Student: A phenylalanine sits on a helix of this TNT domain-containing protein, between two methionines, and a nanobody is modelled against it.

The target sequence is: MTLENGEVAYKSADLVNGQPVLVRSRNFLDEAGKIKWPAANGFVVDSAGNPITKPANLKAGQVIDRFGSNSGRFTSPVENGQKLAYDTRGLPYPEGYQIYHQYEVVKDINKANYEKAYNQLNDMDKFQLKMDMEEFGFRPEDIYNPQRGEIAKIFGQGGGIQIQLGTSVNWYEKLGFLREVKR

The starting nanobody is: QVQLVESGGGLVQAGGSLRLSCAASGRTSSIATTAWFRRAPGKEREFVAAITFKRGTLYYTDSVKGRFTISRDHAKNTVSLQMNSLRPEDTAVYYCAALIPIPFTDILDISWGQGTRVTVSA

Predicted starting complex, target first:
Amino acid sequence: MTLENGEVAYKSADLVNGQPVLVRSRNFLDEAGKIKWPAANGFVVDSAGNPITKPANLKAGQVIDRFGSNSGRFTSPVENGQKLAYDTRGLPYPEGYQIYHQYEVVKDINKANYEKAYNQLNDMDKFQLKMDMEEFGFRPEDIYNPQRGEIAKIFGQGGGIQIQLGTSVNWYEKLGFLREVKR
Amino acid sequence: QVQLVESGGGLVQAGGSLRLSCAASGRTSSIATTAWFRRAPGKEREFVAAITFKRGTLYYTDSVKGRFTISRDHAKNTVSLQMNSLRPEDTAVYYCAALIPIPFTDILDISWGQGTRVTVSA
């Protein structure tokens, strides 16, 4: 199908709120029409198949960005005001269908700052974070140790840098680590 | 979409018991966790108890441990809260909440019931 902005898109069999998730290439779909998600979150892997990543060590003043809502956890660095090209990010969606966001790191993402921020959450947010940890299988360590690595040739040319947050951007905003900025 | 209906509230004397029920309808297979919260007059809503559906893990706030028991009847899509040894401090509107994963995200959405009033007289 052709989108309003002239992009060609393909309906997948994956549904969100009853609507097909769109992809920018038919080659991103399996025989059942489902999106072919990579096993290693799209990171380049070593000879054993393990993702090649290192701690992102996000410090106050750094900027990261994302094509998509604050409910996701995959981001990229913005360095010297320059964002990575879309096709290097391992994203299957049409670019024009994604809302672009930039976030400034407000305070160093580390254990001490996480513990302070967690203790200041109200009871509802503490409960919800605990339930999210159980449901989605992440731990506090994942939150204060985001991982970075190069994206493989998956859903495009690859070669960009991905910063995988331990949970959604939304949680990093609630914990006071990230603030959305205009670019 | 999930709809929740609480029942079982009422007036009871201190030391007595009540059993609250939360009946779920709609897309109930999507529910990951059901929880009870309560709101006393002039206070914020506070957590009471929860049961996770995959592992059956039970959570209780300290003030209700040993007195309240949360349980699930999967066949009837119902979660219950047995409240024993009730105290005047337990007086509140009790709300059922269902936590539902949003596809392609790391977020649980929350659907709330309308609440059922529990009054514990001295």
């Amino acid at each position: 199908m052709t989108l309003e902005n002239g992009e060609v898109a393909y309906k997948s069999a994956d549904l969100v709120n009853g609507q097909p998730v769109l992809v920018r290439s038919r080659n991103f779909l399996d025989e059942a029409g489902k999106i072919k998600w990579p096993a290693a979150n799209g990171f380049v892997v070593d000879s054993a198949g393990n993702p090649i990543t290192k701690p992102a060590n996000l410090k106050a003043g750094q900027v990261i960005d994302r094509f998509g809502s604050n409910s996701g956890r995959f981001t990229s660095p913005v360095e010297n005001g320059q964002k990575l090209a879309y096709d290097t990010r391992g994203l299957p969606y049409p670019e024009g269908y994604q809302i672009y966001h930039q976030y400034e790191v407000v305070k160093d993402i580390n254990k001490a700052n996480y513990e302070k921020a967690y203790n200041q959450l109200n009871d509802m947010d503490k409960f919800q974070l605990k339930m999210d940890m159980e449901e989605f299988g992440f731990r506090p360590e994942d939150i204060y140790n985001p991982q970075r690595g190069e994206i493989a040739k998956i859903f495009g040319q690859g070669g960009g840098i991905q910063i995988q947050l331990g949970t959604s951007v939304n949680w990093y905003e609630k914990l006071g680590f990230l603030r959305e900025v205009k670019r | 979409q999930v709809q929740l209906v609480e029942s079982g509230g009422g007036l009871v004397q201190a030391g007595g018991s009540l059993r609250l029920s939360c009946a779920a309808s709609g897309r109930t297979s999507s529910i990951a966790t059901t929880a009870w919260f309560r709101r006393a007059p002039g206070k914020e809503r506070e957590f009471v108890a929860a049961i996770t559906f995959k592992r059956g893990t039970l959570y209780y706030t300290d003030s209700v441990k040993g007195r309240f028991t949360i349980s699930r009847d999967h066949a009837k899509n119902t979660v219950s809260l047995q409240m024993n040894s009730l105290r005047p401090e337990d007086t509140a509107v009790y709300y059922c909440a269902a936590l539902i994963p949003i596809p392609f995200t790391d977020i649980l959405d929350i659907s709330w019931g309308q609440g059922t009033r529990v009054t514990v007289s001295a």

How do they meet?

Tutor: Every structure and binding outcome here is a computational prediction, not a measurement. Numbering is sequential along each chain rather than by an antibody scheme. That phenylalanine is the target's Phe127, surrounded by binder residues Ala35, Phe37, Phe47, Ala50 and Leu99. Further along the helix, the binder's CDR2 meets target Glu134 and Glu135. Its CDR3 covers target Met131 and Phe136 and reaches the neighbouring loops.

Student: The first trial mutates the binder's Lys54 to Arg, Tyr59 to Val and Phe104 to Met. True or false: this boosts affinity.

Tutor: False; predicted affinity goes down. Arg54 does not keep lysine's salt bridge to target Glu135. Val59 gives up tyrosine's hydrogen bond to target Glu134 and most of its packing. Met104 still touches target Val16 and Trp37 but loses Asp14 and Val21. Any of these losses could contribute.

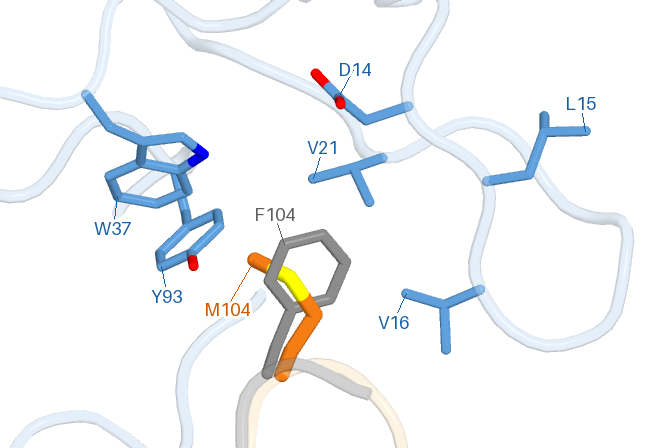
Phe104 to Met, with the old side chain gray, the new one orange, and target residues including Val16 and Trp37 blue. Each close-up shows one of several predicted models, with close polar atoms joined by dashes; the description keeps to bonds found in a majority of the models.

Student: Would a variant with Arg55 to Ser, Phe104 to Trp and Leu108 to Val be preferred over the starting design?

Tutor: No, the start is predicted to bind better and remains our working design. There, Arg55 only grazes target Glu134, Phe104 rests on the target's loops, and Leu108 lies against its helix. The variant has no reliable placement, so its contacts cannot tell us which mutation hurts.

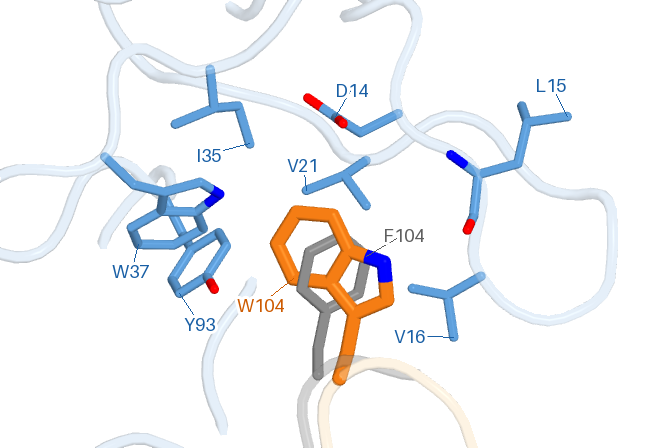
Phe104 to Trp, beside target Asp14, Val16, Val21 and Trp37.

Student: Would Leu108 to Lys alone count as affinity maturation?

Tutor: No, it sharply erodes predicted affinity. Leucine packs against target Met131, Asp132, Glu135 and Phe136, while its backbone hydrogen-bonds to Gln128. The acidic neighbours might seem to invite lysine, but no dependable bound arrangement emerges. I infer that this spot prefers nonpolar bulk to a positive charge.

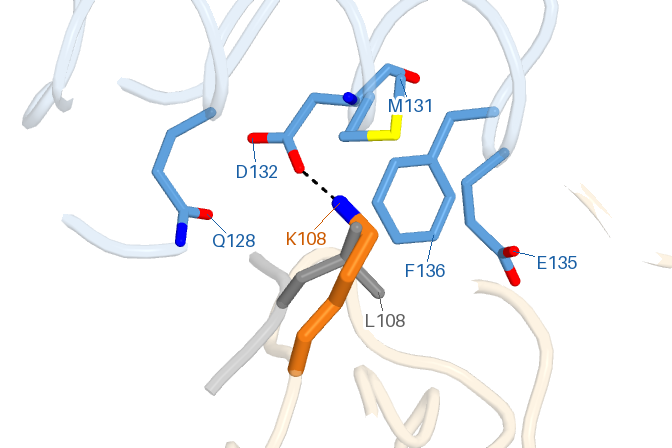
Leu108 to Lys, among target Met131, Asp132, Glu135 and Phe136.

Student: Is binding impaired by Ala35 to Met, Asp106 to Ile and Ile110 to Asp?

Tutor: Yes, severely, in the prediction. Originally Ala35 touches target Phe127, Asp106 forms a salt bridge with target Arg73, and Ile110 leans on target Gln128. Methionine might crowd the phenylalanine, or aspartate might spoil the packing, but the variant's position is too uncertain to say.

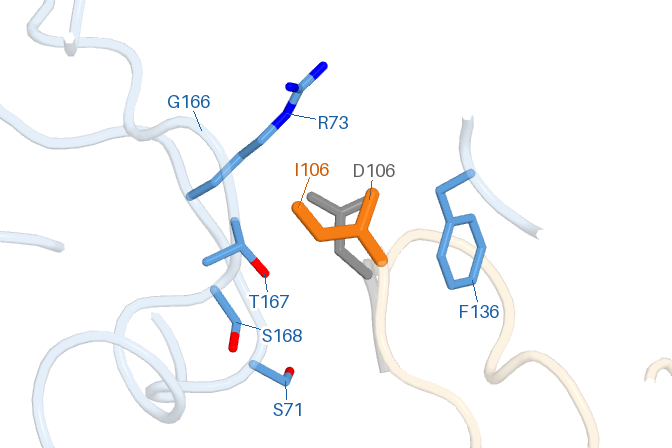
Asp106 to Ile, near target Ser71, Arg73 and Phe136.

Student: Is Leu99 to Gln better, worse or the same for binding?

Tutor: Worse, as modelled. Leu99, at the base of CDR3, contacts target Phe127 and Met131. The new contacts are unresolved, but a polar amide is probably a poor partner for those greasy side chains.

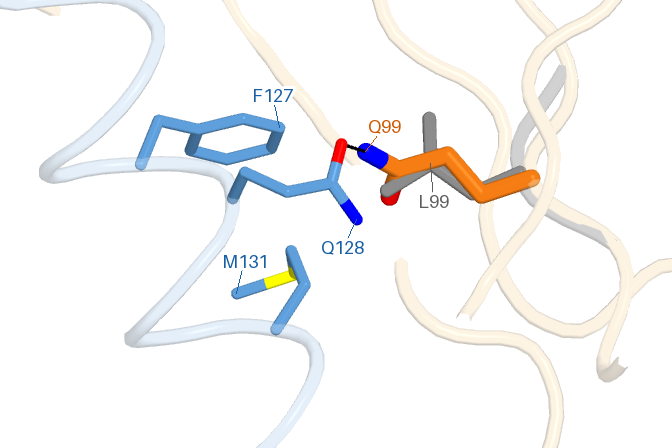
Leu99 to Gln, with target Phe127, Gln128 and Met131.

Student: True or false: Thr52 to Lys, Thr105 to Leu and Ile110 to His together raise affinity.

Tutor: False; computed affinity falls steeply. In the working design, Thr52 hydrogen-bonds to target Glu134, while Thr105 and Ile110 touch target Ser71 and Gln128 respectively. Losing the short hydroxyl side chain at 52 may matter, though the variant cannot be placed with confidence and no mutation is isolated.

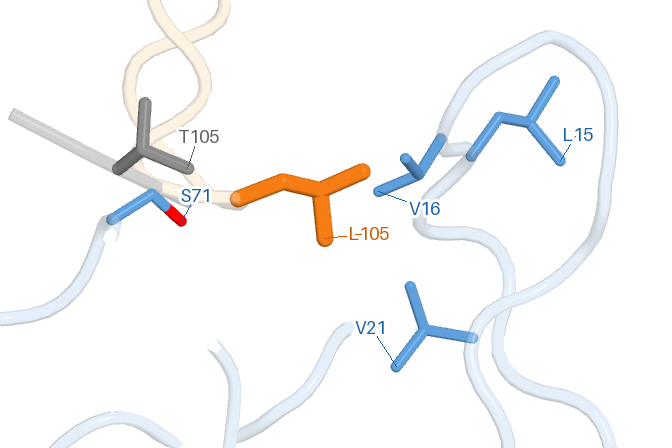
Thr105 to Leu, with the variant laid onto the earlier design's pose near target Val16, Val21 and Ser71.

Student: Would Thr57 to Arg, Ile107 to Leu and Leu108 to Arg be preferred over the working design?

Tutor: No, the working design is expected to bind far better. Its Thr57 hydrogen-bonds to target Glu134, and its Ile107 sits against target Ser71 and Ser168. How the variant docks is unclear. Arg108 echoes the unfavourable lysine, but the other mutations may share the blame.

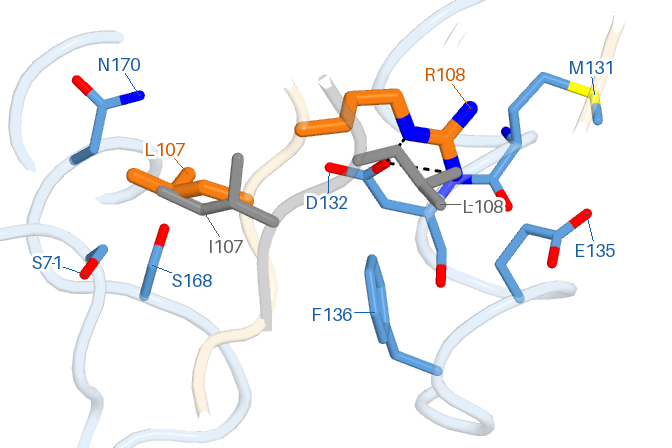
Leu108 to Arg and Ile107 to Leu, with target Ser71, Met131, Phe136 and Ser168.

Student: Would Asp106 to Leu be an affinity-maturing mutation?

Tutor: Yes, predicted affinity rises greatly, and this becomes the working design. Aspartate's salt bridge to target Arg73 goes, as does the backbone hydrogen bond to target Ser71. Leucine packs against the target's Arg73, Phe136 and Phe138. Elsewhere, binder Leu108 gains a backbone hydrogen bond to target Asp132, and binder Phe104 slips off target Val21. Beside aromatic rings, stripping water from a carboxylate probably costs more than the salt bridge repays. The earlier isoleucine here came with other mutations, so either they or its branched shape could explain that loss.

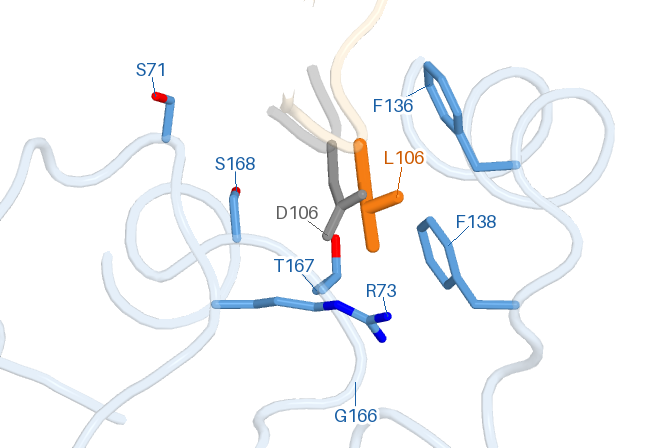
Asp106 to Leu, beside target Arg73, Phe136 and Phe138.

Student: With Leu106 carried forward, is binding impaired by Leu99 to Phe?

Tutor: Yes, predicted binding is impaired. The ring keeps target Phe127 but trades Met131 for Met124 and Gln128. Binder Leu106 changes some partners, and both the Lys54 salt bridge and Leu108's bond to target Asp132 disappear. The larger side chain may shift the fit along the helix.

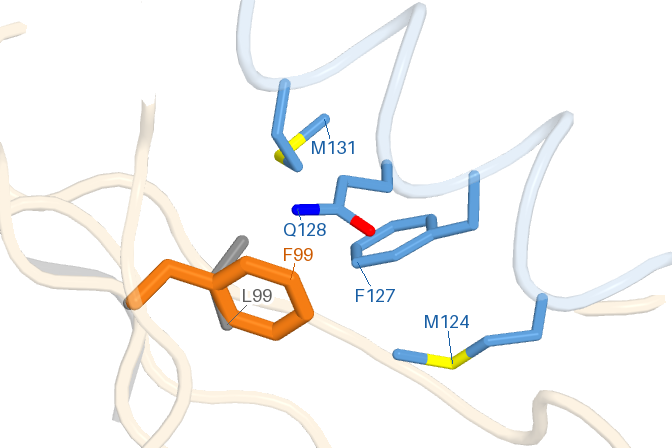
Leu99 to Phe, among target Met124, Phe127, Gln128 and Met131.

Student: How about Ala50 to Met, Thr57 to Asn and Leu108 to Ile: better, worse or the same?

Tutor: Much worse, by prediction. Met50 adds target Met131 to alanine's contact with Phe127, but neither Asn57 nor Thr52 now hydrogen-bonds to target Glu134. Ile108 keeps leucine's packing partners without its backbone hydrogen bonds. Extra packing apparently fails to replace these polar links.

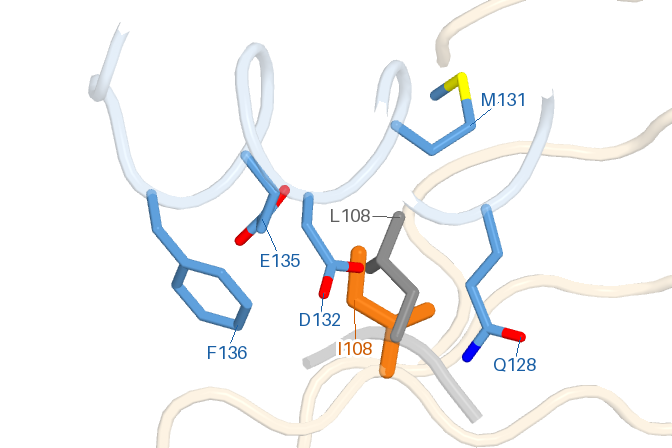
Leu108 to Ile, with target Gln128, Met131, Asp132 and Phe136.

Student: True or false: Leu108 to Lys boosts affinity now that Leu106 is present.

Tutor: False; modelled affinity again drops a long way. Lysine hydrogen-bonds to the backbone of target Met131 and touches Glu135 and Phe136. However, it loses leucine's packing against Met131 and Asp132, along with the backbone bonds to Gln128 and Asp132. That supports the idea that this helix surface needs covering more than charge pairing.

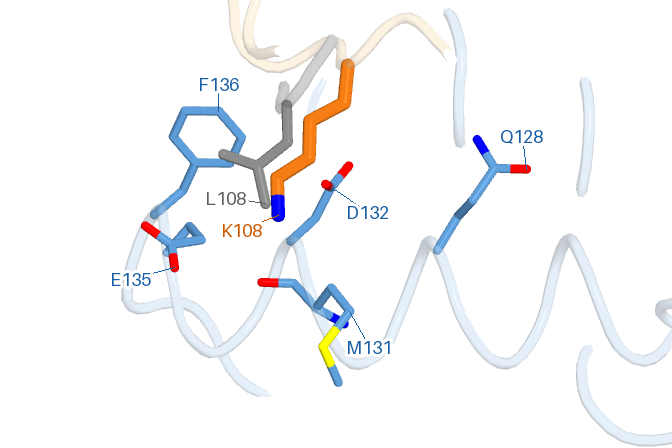
Leu108 to Lys, near target Gln128, Met131, Asp132 and Glu135.

Student: Would Arg55 to Lys, Thr105 to Ile and Ile107 to Val be preferred for engaging the target?

Tutor: No, the working design has the better predicted binding. Lys55, like arginine, only brushes target Glu134. Ile105 meets target Ser71 more fully than threonine does, while Val107 loses isoleucine's packing against Ser71 and Ser168. These modest changes single out no cause.

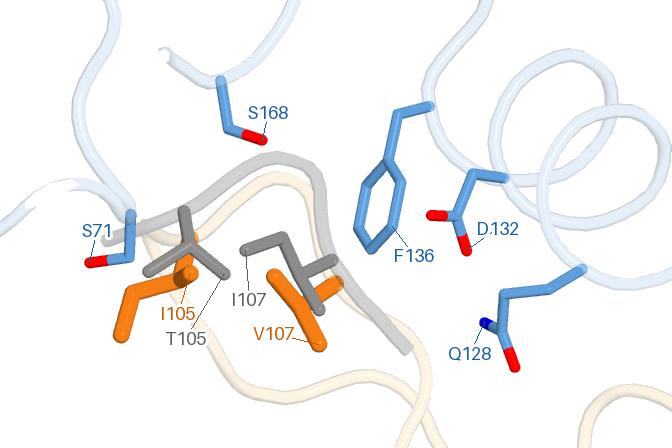
Ile107 to Val and Thr105 to Ile, with target Ser71, Phe136 and Ser168.

Student: Do Leu99 to Trp, Thr105 to Arg and Leu108 to Gly mature affinity?

Tutor: No, they erode computed affinity. Gly108 retains the backbone hydrogen bonds but has no side chain to pack. Trp99 reaches beyond leucine's partners to target Asp132 and Glu135, perhaps partly filling the vacancy, and Arg105 settles against target Ser71. Meanwhile, binder Thr52 loses target Glu134, and binder Ala50 loses target Phe127.

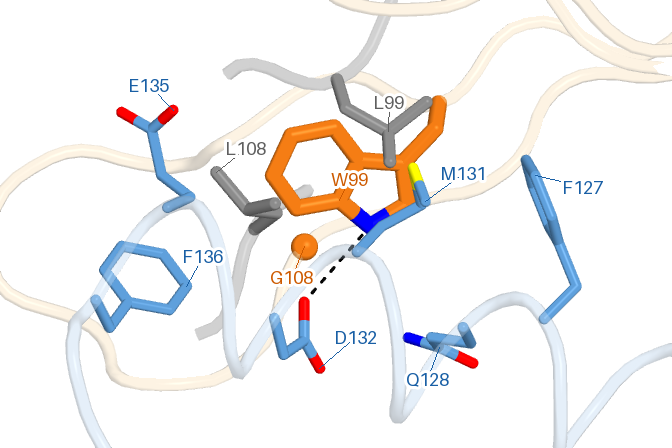
Leu108 to Gly and Leu99 to Trp, beside target Phe127, Met131, Asp132 and Glu135.

Student: Is binding impaired by Arg55 to Tyr, Ile107 to Ser and Leu108 to Trp?

Tutor: Not at all; it is predicted to be enhanced, and all three enter the working design. Trp108 covers target Met131, Glu135 and Phe136, as leucine does, and hydrogen-bonds to Asp132. An indole offers a broad nonpolar face with an NH donor, which plausibly suits this partly greasy, partly acidic patch. Tyr55 packs against target Glu134, which arginine hardly reaches, while Ser107 gives up most of isoleucine's contact. Binder Phe104 regains target Asp14, Val21 and Trp37, although the Lys54 salt bridge and some packing around target Phe127 are lost. The credit belongs to the combination.

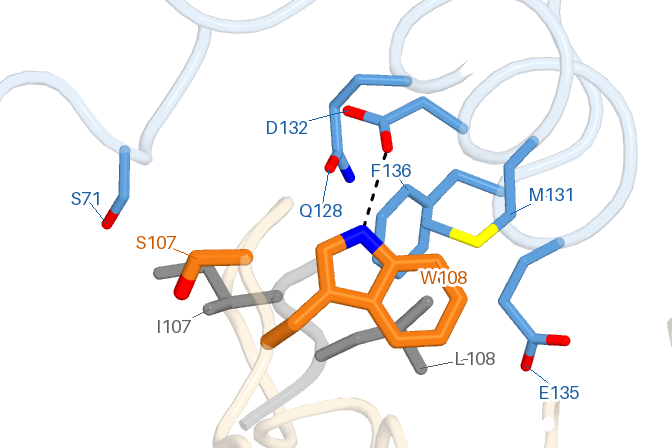
Leu108 to Trp and Ile107 to Ser, with the old binder laid onto the new pose near target Met131, Asp132 and Phe136.

Student: Against that design, is Ile102 to Leu with Phe104 to Asn and Ser107 to Thr better, worse or the same?

Tutor: Far worse for predicted binding. Positions 102 and 107 make little contact before or after. Asn104, however, loses the ring's whole contact with target Asp14, Val16, Val21 and Trp37. Uncovering that largely hydrophobic patch is the likeliest cause, though this trial does not isolate it.

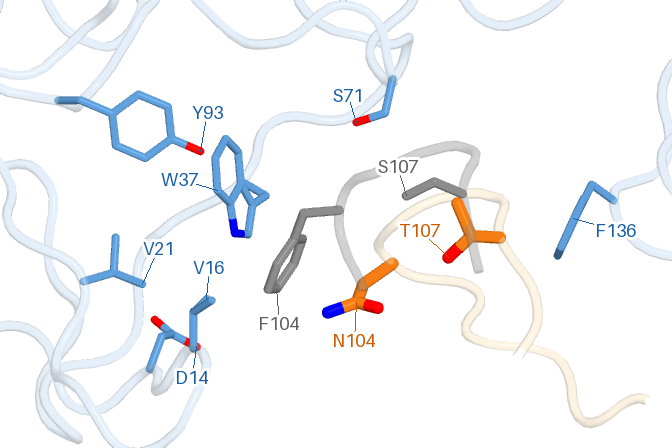
Phe104 to Asn and Ser107 to Thr, with target Val16, Val21, Trp37 and Phe136.

Student: True or false: Ala32 to Arg, in CDR1, boosts affinity.

Tutor: False; predicted affinity stays about level, so alanine remains. Arginine lies against target Glu135, which alanine scarcely touches, but forms no salt bridge. The added contact may only offset the cost of restraining a flexible side chain.

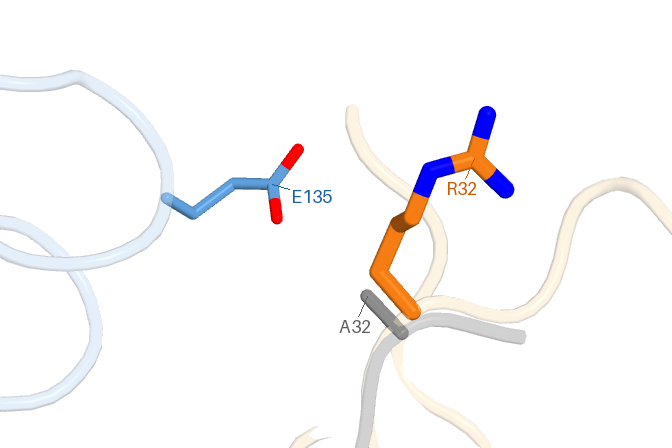
Ala32 to Arg, beside target Glu135.

Student: Which design comes out best overall?

Tutor: The one carrying Arg55 to Tyr, Asp106 to Leu, Ile107 to Ser and Leu108 to Trp. It is predicted to bind far better than the start, with a confidently modelled interface.

Its sequence is: QVQLVESGGGLVQAGGSLRLSCAASGRTSSIATTAWFRRAPGKEREFVAAITFKYGTLYYTDSVKGRFTISRDHAKNTVSLQMNSLRPEDTAVYYCAALIPIPFTLSWDISWGQGTRVTVSA

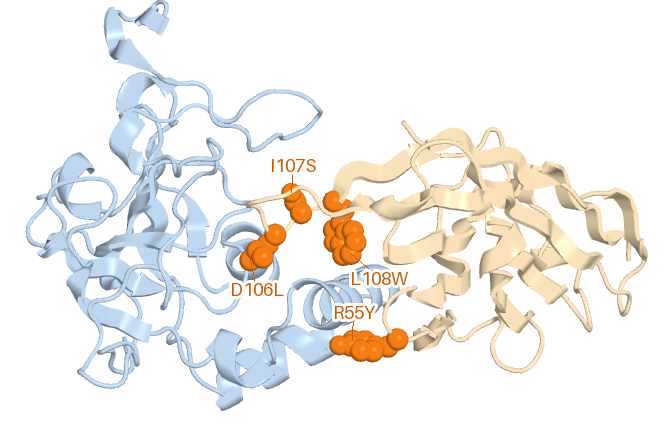
The whole final complex, with the target pale blue, the binder pale orange, and side chains that differ from the start as orange spheres.

Student: So what does this target want from a binder?

Tutor: The predictions favour hydrophobic anchors in CDR3. The clearest evidence is for leucine at 106, against target Arg73 and Phe136. They also favour phenylalanine at 104 for the loop patch around target Trp37, and a large uncharged side chain at 108 over the helix, with tryptophan in the best combination. On the binder's CDR2, Thr52 and Thr57 supply hydrogen bonds to target Glu134, with Tyr55 packed alongside, while binder Phe47, Ala50 and Tyr59 enclose target Phe127.

They disfavour a positive charge at 108, despite the nearby acids, and glutamine or phenylalanine in place of Leu99. Less certainly, because the mutations come in groups, they argue against a small polar residue at 104 and against disturbing the hydrogen bonds to target Glu134.